Q: The target is the N-terminal domain of CinA protein (COG1058) from Bacillota.

Target sequence: MRAEIIAVGTELLLGQIVNTNAQYLSRQLASMGIDVYYQTVVGDNMDRLQEALRLSSSRADIVLLSGGLGPTQDDLTKDALASFLGRSIHIDRIAMDRIERFFMDRGVVMTENNRRQALAVEGGTPLPNETGLAVGNAITHEDTHYIVLPGPPKELIPMFEQEAKHGCYSMY

Starting minibinder sequence: NPEDLERSPEGRKLGFLLLLARWRLRELYAAGDRADPEEVREAERTYRRYRRRVERFLRRRARQ

A: Every structure and binding effect described here is a computed prediction, not a laboratory measurement.

Q: Would a design with binder mutations P9T, F16L and L20N outcompete the starting one?

A: No, it is predicted to lose. Originally, binder P9 grazes target S31 and M32, F16 rests against target M32, I34 and I147, and L20 meets target I62 and H145. The variant has no reliable placement. Shrinking one hydrophobic side chain and making another polar plausibly leaves this greasy patch poorly covered.

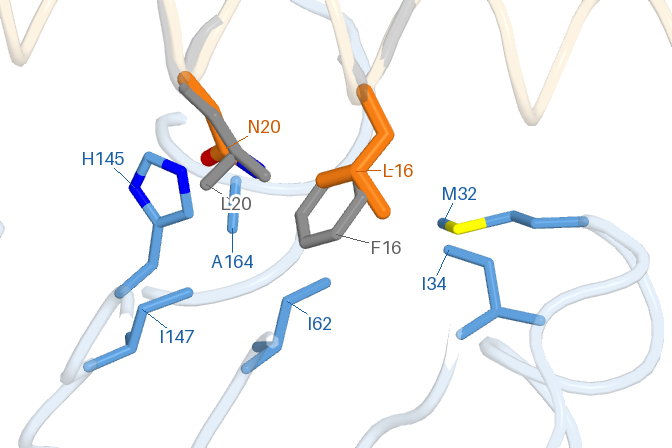
F16L and L20N overlaid on the earlier pose near target M32, I62 and I147, with old side chains gray, new ones orange and target residues blue. Only one of the repeated predictions is pictured each time, with dashes for its possible hydrogen bonds; the discussion ignores those that don't recur across predictions.

Q: Does R24N with Y47S and R51F retain, exceed or fall short of the running best's binding?

A: It falls short in the prediction, with no dependable pose. Binder Y47 and R51 have no steady target contact to lose, whereas R24 lies against target T140, which a shorter asparagine may struggle to reach.

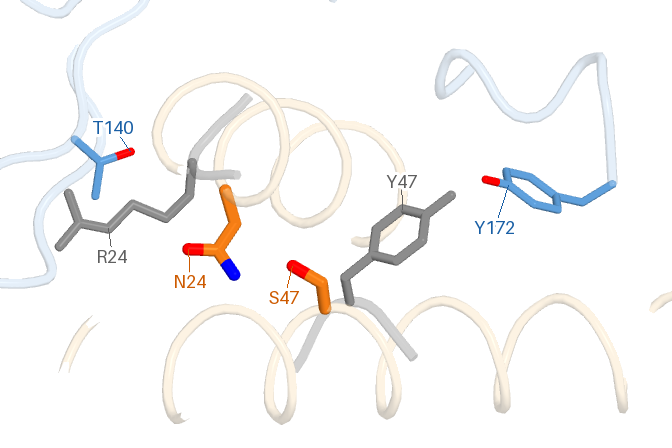
R24N and Y47S overlaid on the earlier pose, with target T140 and Y172.

Q: Is R24H with E27Q predicted to be an improvement?

A: Yes, and it becomes the running best. Binder H24 keeps the contact with target T140, while Q27 keeps the hydrogen bond to that residue's backbone but stops packing against target I139 and T140. Binder L19 trades target A164 for M171. The contacts do not clearly explain the gain.

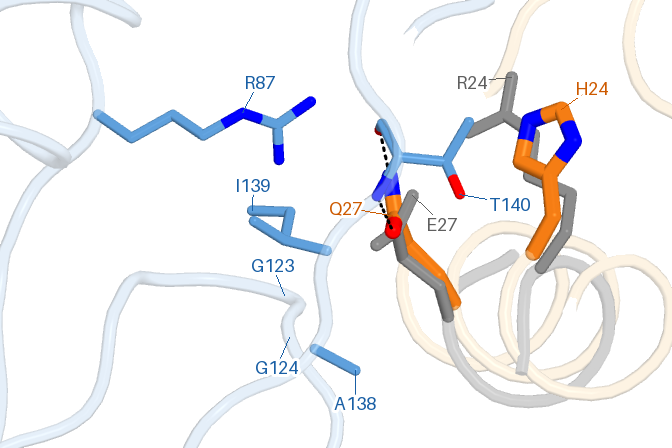
E27Q and R24H beside target I139 and T140.

Q: Would E6Q, F16I and L19R strengthen the binder's grip?

A: No, the predicted grip weakens greatly, and the placement becomes uncertain. Beforehand, binder E6 hydrogen-bonds to target Y169, F16 covers the hydrophobic patch, and L19 lies against target E163, G167 and M171. Losing the ring and crowding a long, charged arginine against the target could both hurt.

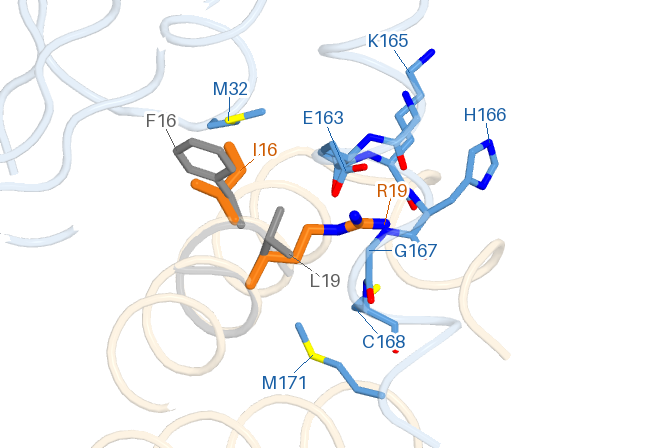
L19R and F16I overlaid on the earlier pose, with target M32, E163, G167 and M171.

Q: After E3Q, L5M, G15Q and R51Y, how well does it bind?

A: About as well as before, by prediction, so the running best stays. Binder Q15 and L18 now meet target C168, and Y51 meets target M171. However, binder L18 and L19 leave target M171, so gains and losses may cancel.

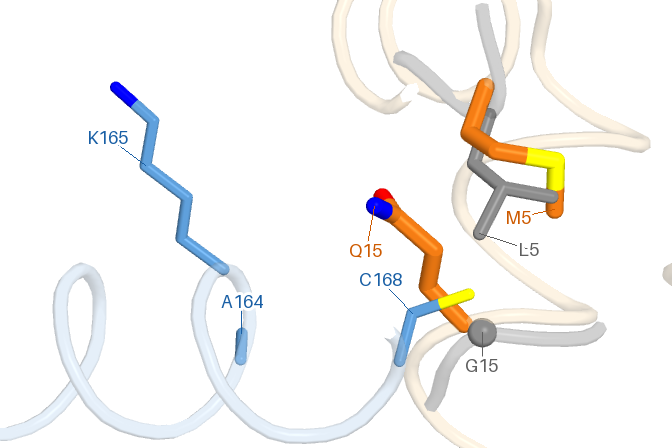
G15Q and L5M near target A164, K165 and C168.

Q: Is W23M with H24D good or bad news for binding?

A: Bad news: predicted binding suffers greatly, and no convincing pose emerges. Binder W23 spans target T125, L127, A138, I147 and E163, a surface methionine is unlikely to cover. Aspartate also puts a short, charged group where binder H24 meets target T140. Either mutation could be responsible.

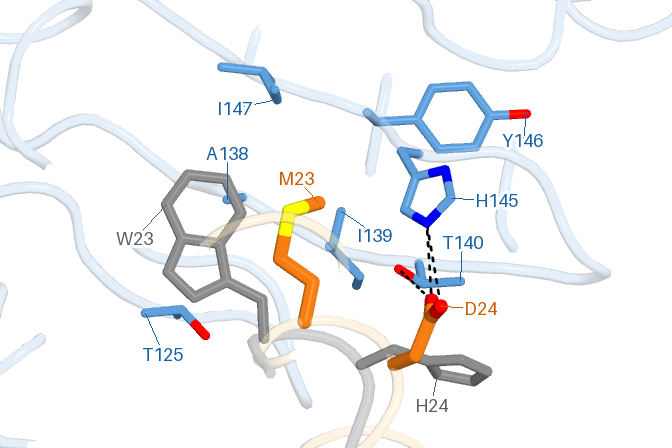
W23M and H24D with target T125, A138, T140 and I147.

Q: Would E6A, K13G and W23M outcompete the running best?

A: Plausibly not; they are predicted to be evenly matched, so nothing carries forward. Binder M23 keeps only target T125, and A6 loses target K165 and Y169. Perhaps in compensation, binder G13 forms a backbone-to-backbone hydrogen bond with target M32. Methionine is tolerable here, which casts suspicion on H24D in the previous design.

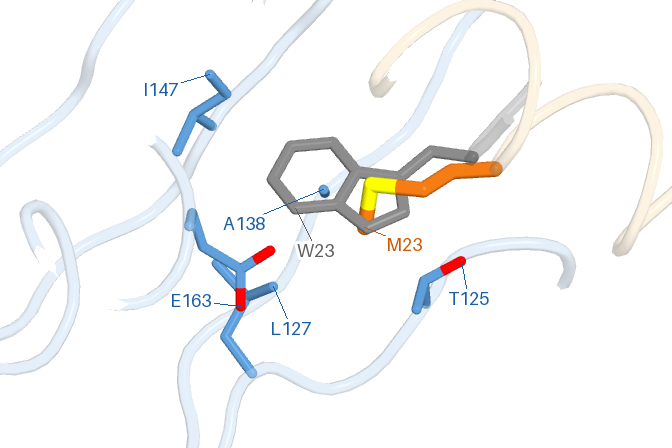
W23M with target T125, L127, A138, I147 and E163.

Q: Does F16I with W23F, R26Y and R51W retain, exceed or fall short of the running best's binding?

A: It is predicted to fall far short, with no settled placement. Binder R26 and R51 only brush the target, so reshaping the well-packed F16 and W23 is the likelier cause.

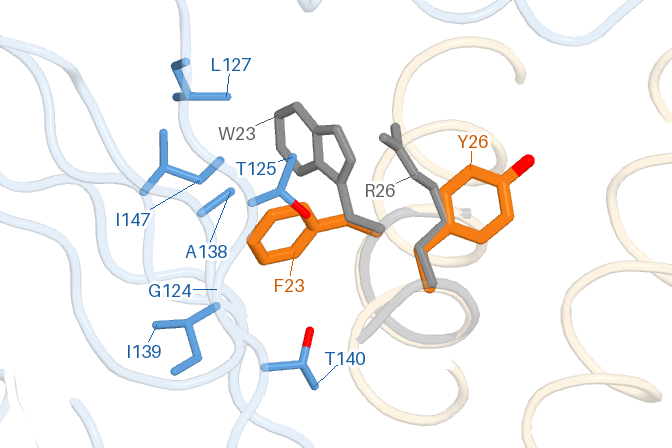
W23F and R26Y overlaid on the earlier pose, with target T125, L127, A138 and I147.

Q: Is E6S with L17V and R53K predicted to be an improvement?

A: Yes, and all three mutations are kept. Binder S6 gives up target K165 and Y169, V17 still touches target M1, and K53 has no steady partner. Binder Q27 gains packing against target G123. The glutamate's contacts appear dispensable, but the reason for the gain is unclear.

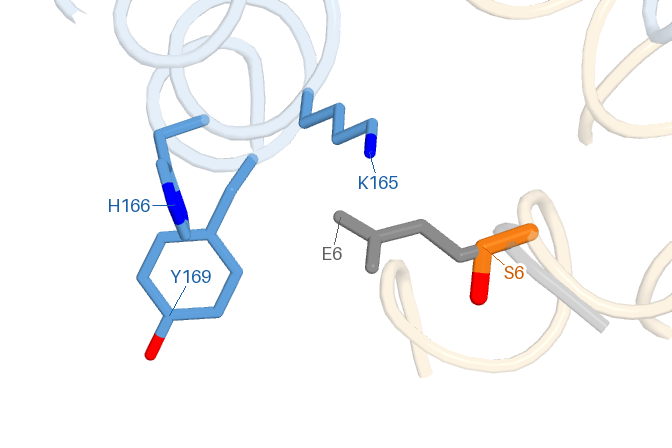
E6S with target K165, H166 and Y169.

Q: Would L18M, W23G and Q27T strengthen the grip?

A: No, the modelled grip is much weaker and the pose unreliable. Beforehand, binder L18 meets target M171, which methionine might also manage. Glycine, however, removes the whole tryptophan side chain, and threonine may be too short for glutamine's hydrogen bond to target T140.

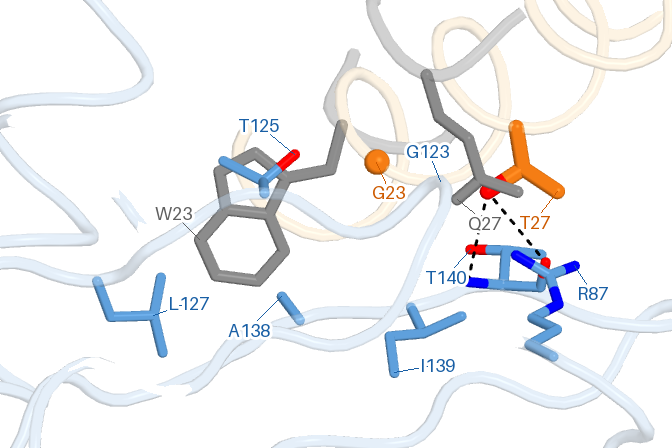
W23G and Q27T with target G123, T125, L127 and T140.

Q: After K13L, R22K and Q27D, how well does it bind?

A: Far less well, by prediction, with no trustworthy pose. In the running best, binder K13 lies against target M32, R22 hydrogen-bonds to target S170, and Q27 to target T140's backbone. A short, charged aspartate may suit that backbone poorly, but no mutation is isolated.

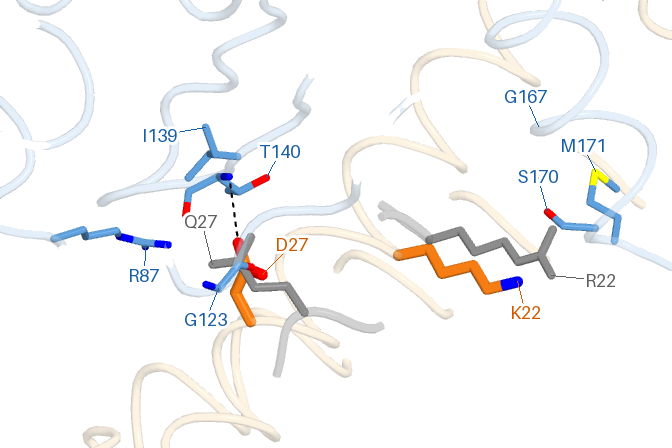
Q27D and R22K with target G123, T140, S170 and M171.

Q: Are K13G, R22A, W23M and T46R good or bad news?

A: Good news: predicted binding rises, making this the running best. Binder G13 only grazes target M32, A22 loses target S170 and M171, and M23 keeps just target T125. But binder R46, unlike threonine, reaches target T140 and forms a salt bridge with target D143. That charge pairing plausibly helps offset the losses, as may another between binder E39 and target R87.

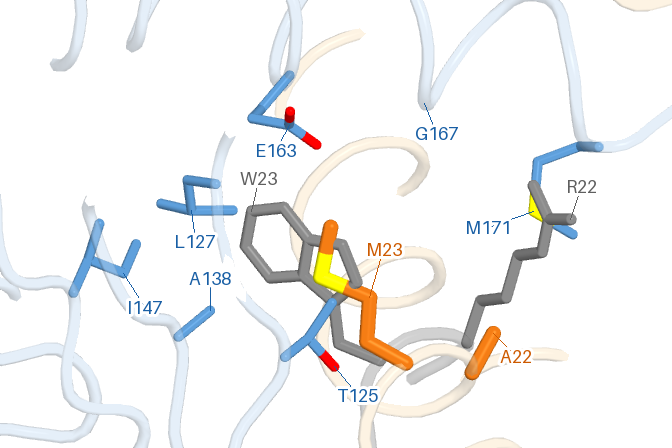
W23M and R22A with target T125, I147, E163 and M171.

Q: Would E10D, G13I, F16G and Q27S outcompete the running best?

A: No, the design is expected to lose heavily, and its placement is uncertain. Glycine removes the binder ring covering target M32, I147, F160 and A164, probably leaving a hydrophobic gap. Isoleucine may also crowd target M32, and serine offers less than glutamine to target G123, G124 and T125.

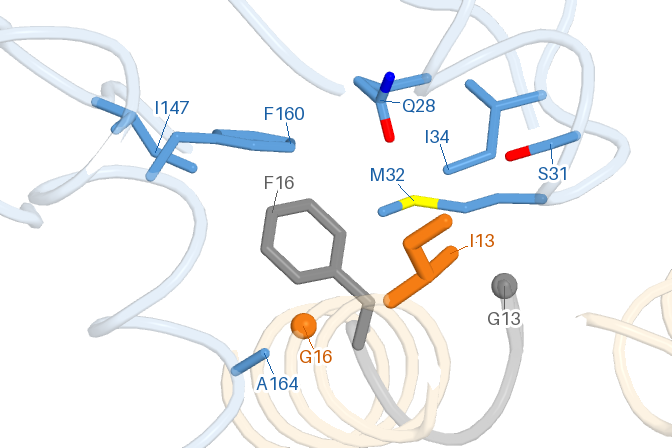
F16G and G13I with target M32, I147, F160 and A164.

Q: Does A21N with E42R and R61V retain, exceed or fall short of the running best's binding?

A: It exceeds it in the prediction, and all three carry forward. Binder position 21 still only brushes target H145, and 61 has no steady partner. Binder R42 gains a salt bridge with target D143, R46 adds hydrogen bonds to target H145 and D143's backbone, and E39 loses target R87. Swapping a negative charge for a positive one near the aspartate is the likeliest benefit.

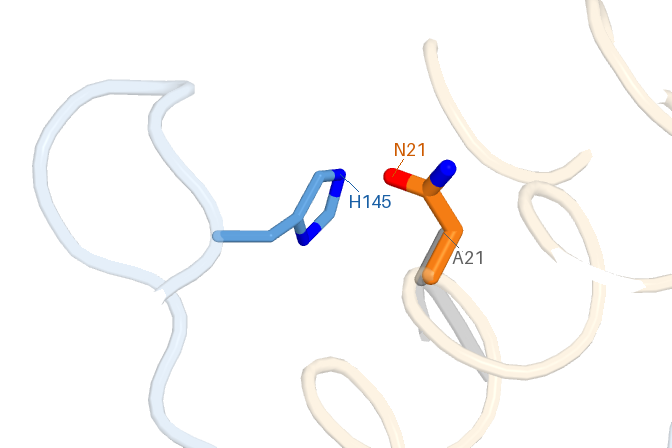
A21N beside target H145.

Q: Is S6A with Y50W predicted to be an improvement?

A: No, it is roughly equal, and neither is kept. Binder position 6 still grazes target C168, and either ring at 50 rests on target M1, so the extra bulk apparently adds little.

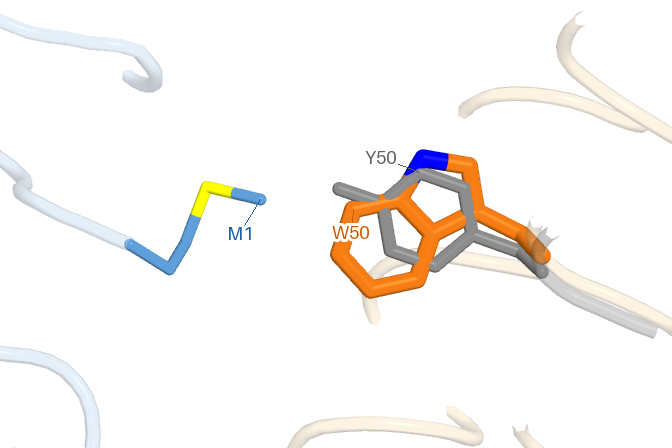
Y50W beside target M1.

Q: Would P9Y, L18V, L20I and R42K strengthen the grip?

A: No, the computed grip weakens sharply, leaving no clear pose. Binder P9 sits against target S31 and M32, where tyrosine may be too bulky. Branching nearer the backbone could spoil the fit of binder L18 on target M171 and L20 on target I62, H145 and I147. Lysine keeps the charge facing target D143, though not arginine's shape.

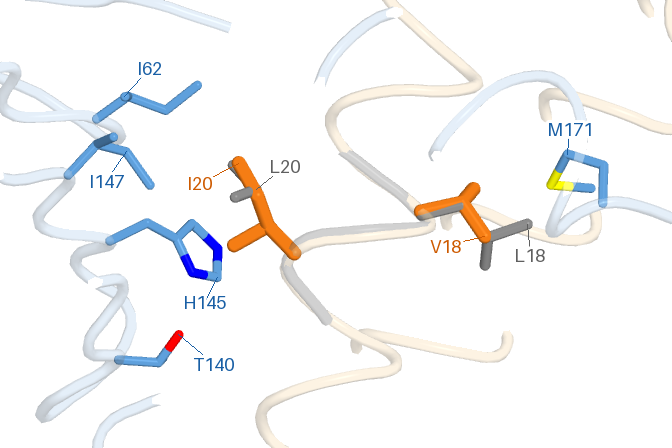
L20I and L18V with target I62, H145, I147 and M171.

Q: After L5E, R12T and Y47M, how well does it bind?

A: Less well, by prediction. Binder T12 still touches target M32 but lacks arginine's hydrogen bond to target S31's backbone. Binder E5 loses leucine's faint contacts, M47 has no steady partner, and R46 loses its hydrogen bonds to target H145 and D143's backbone. The missing bonds may explain the decline.

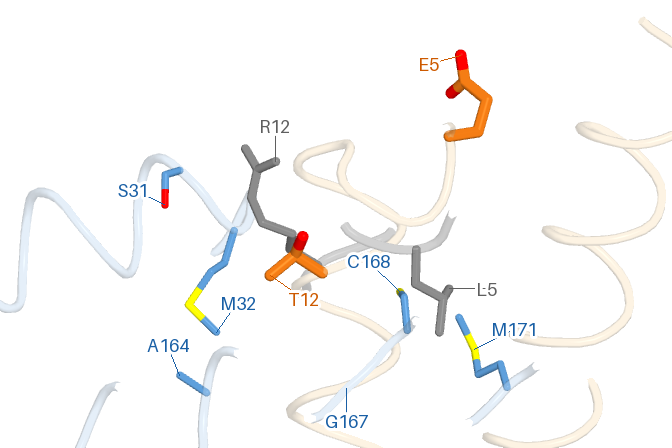
R12T and L5E with target S31, M32, C168 and M171.

Q: Are S6D, L20A and R42E good or bad news?

A: Bad news: predicted binding drops steeply, with no reliable pose. Binder S6 only grazes the target, so the other mutations look likelier causes. Alanine probably cannot fill leucine's place against target I62, H145 and I147, and glutamate replaces the salt bridge to target D143 with likely repulsion.

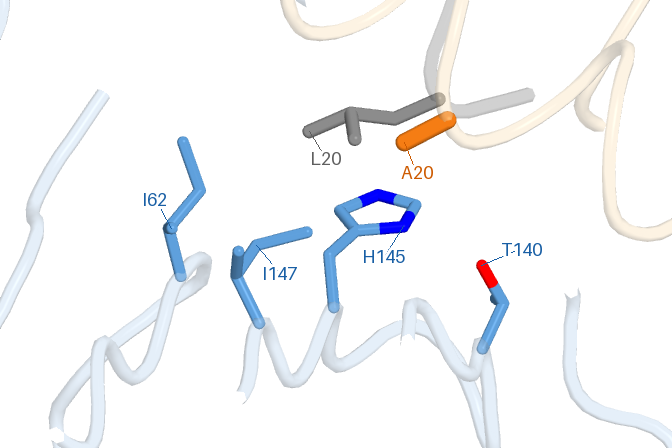
L20A with target I62, T140, H145 and I147.

Q: Which design is best overall?

A: The one carrying E6S, K13G, L17V, A21N, R22A, W23M, R24H, E27Q, E42R, T46R, R53K and R61V. It is predicted to bind far better than the start, with a confidently modelled interface.

Final sequence: NPEDLSRSPEGRGLGFVLLLNAMHLRQLYAAGDRADPEEVRRAERRYRRYRRKVERFLRRVARQ

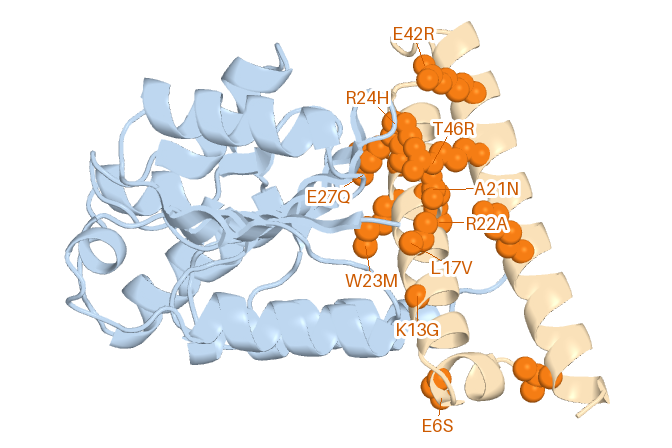
The final complex, with the target pale blue, the binder pale orange and side chains that differ from the start as orange spheres.

Q: What does this target want from a binder?

A: The predictions favor a hydrophobic center on the binder's second helix: aromatic F16 against target M32, I147 and F160, and L20 against target I62, H145 and I147, flanked by nonpolar residues at binder positions 17 to 19. Binder position 23 can take tryptophan or methionine.

At the edges, they favor long polar side chains, with binder R12 and Q27 reaching the backbones of target S31 and G124, while binder H24 rests on target T140. From the third helix, binder R42 and R46 pair with target D143.

They disfavor designs that shrink or reshape binder F16 or L20, charge position 19, strip 23 to glycine, or put short polar residues at 12, 24 or 27. Since the mutations come in groups, each single-position preference remains an inference.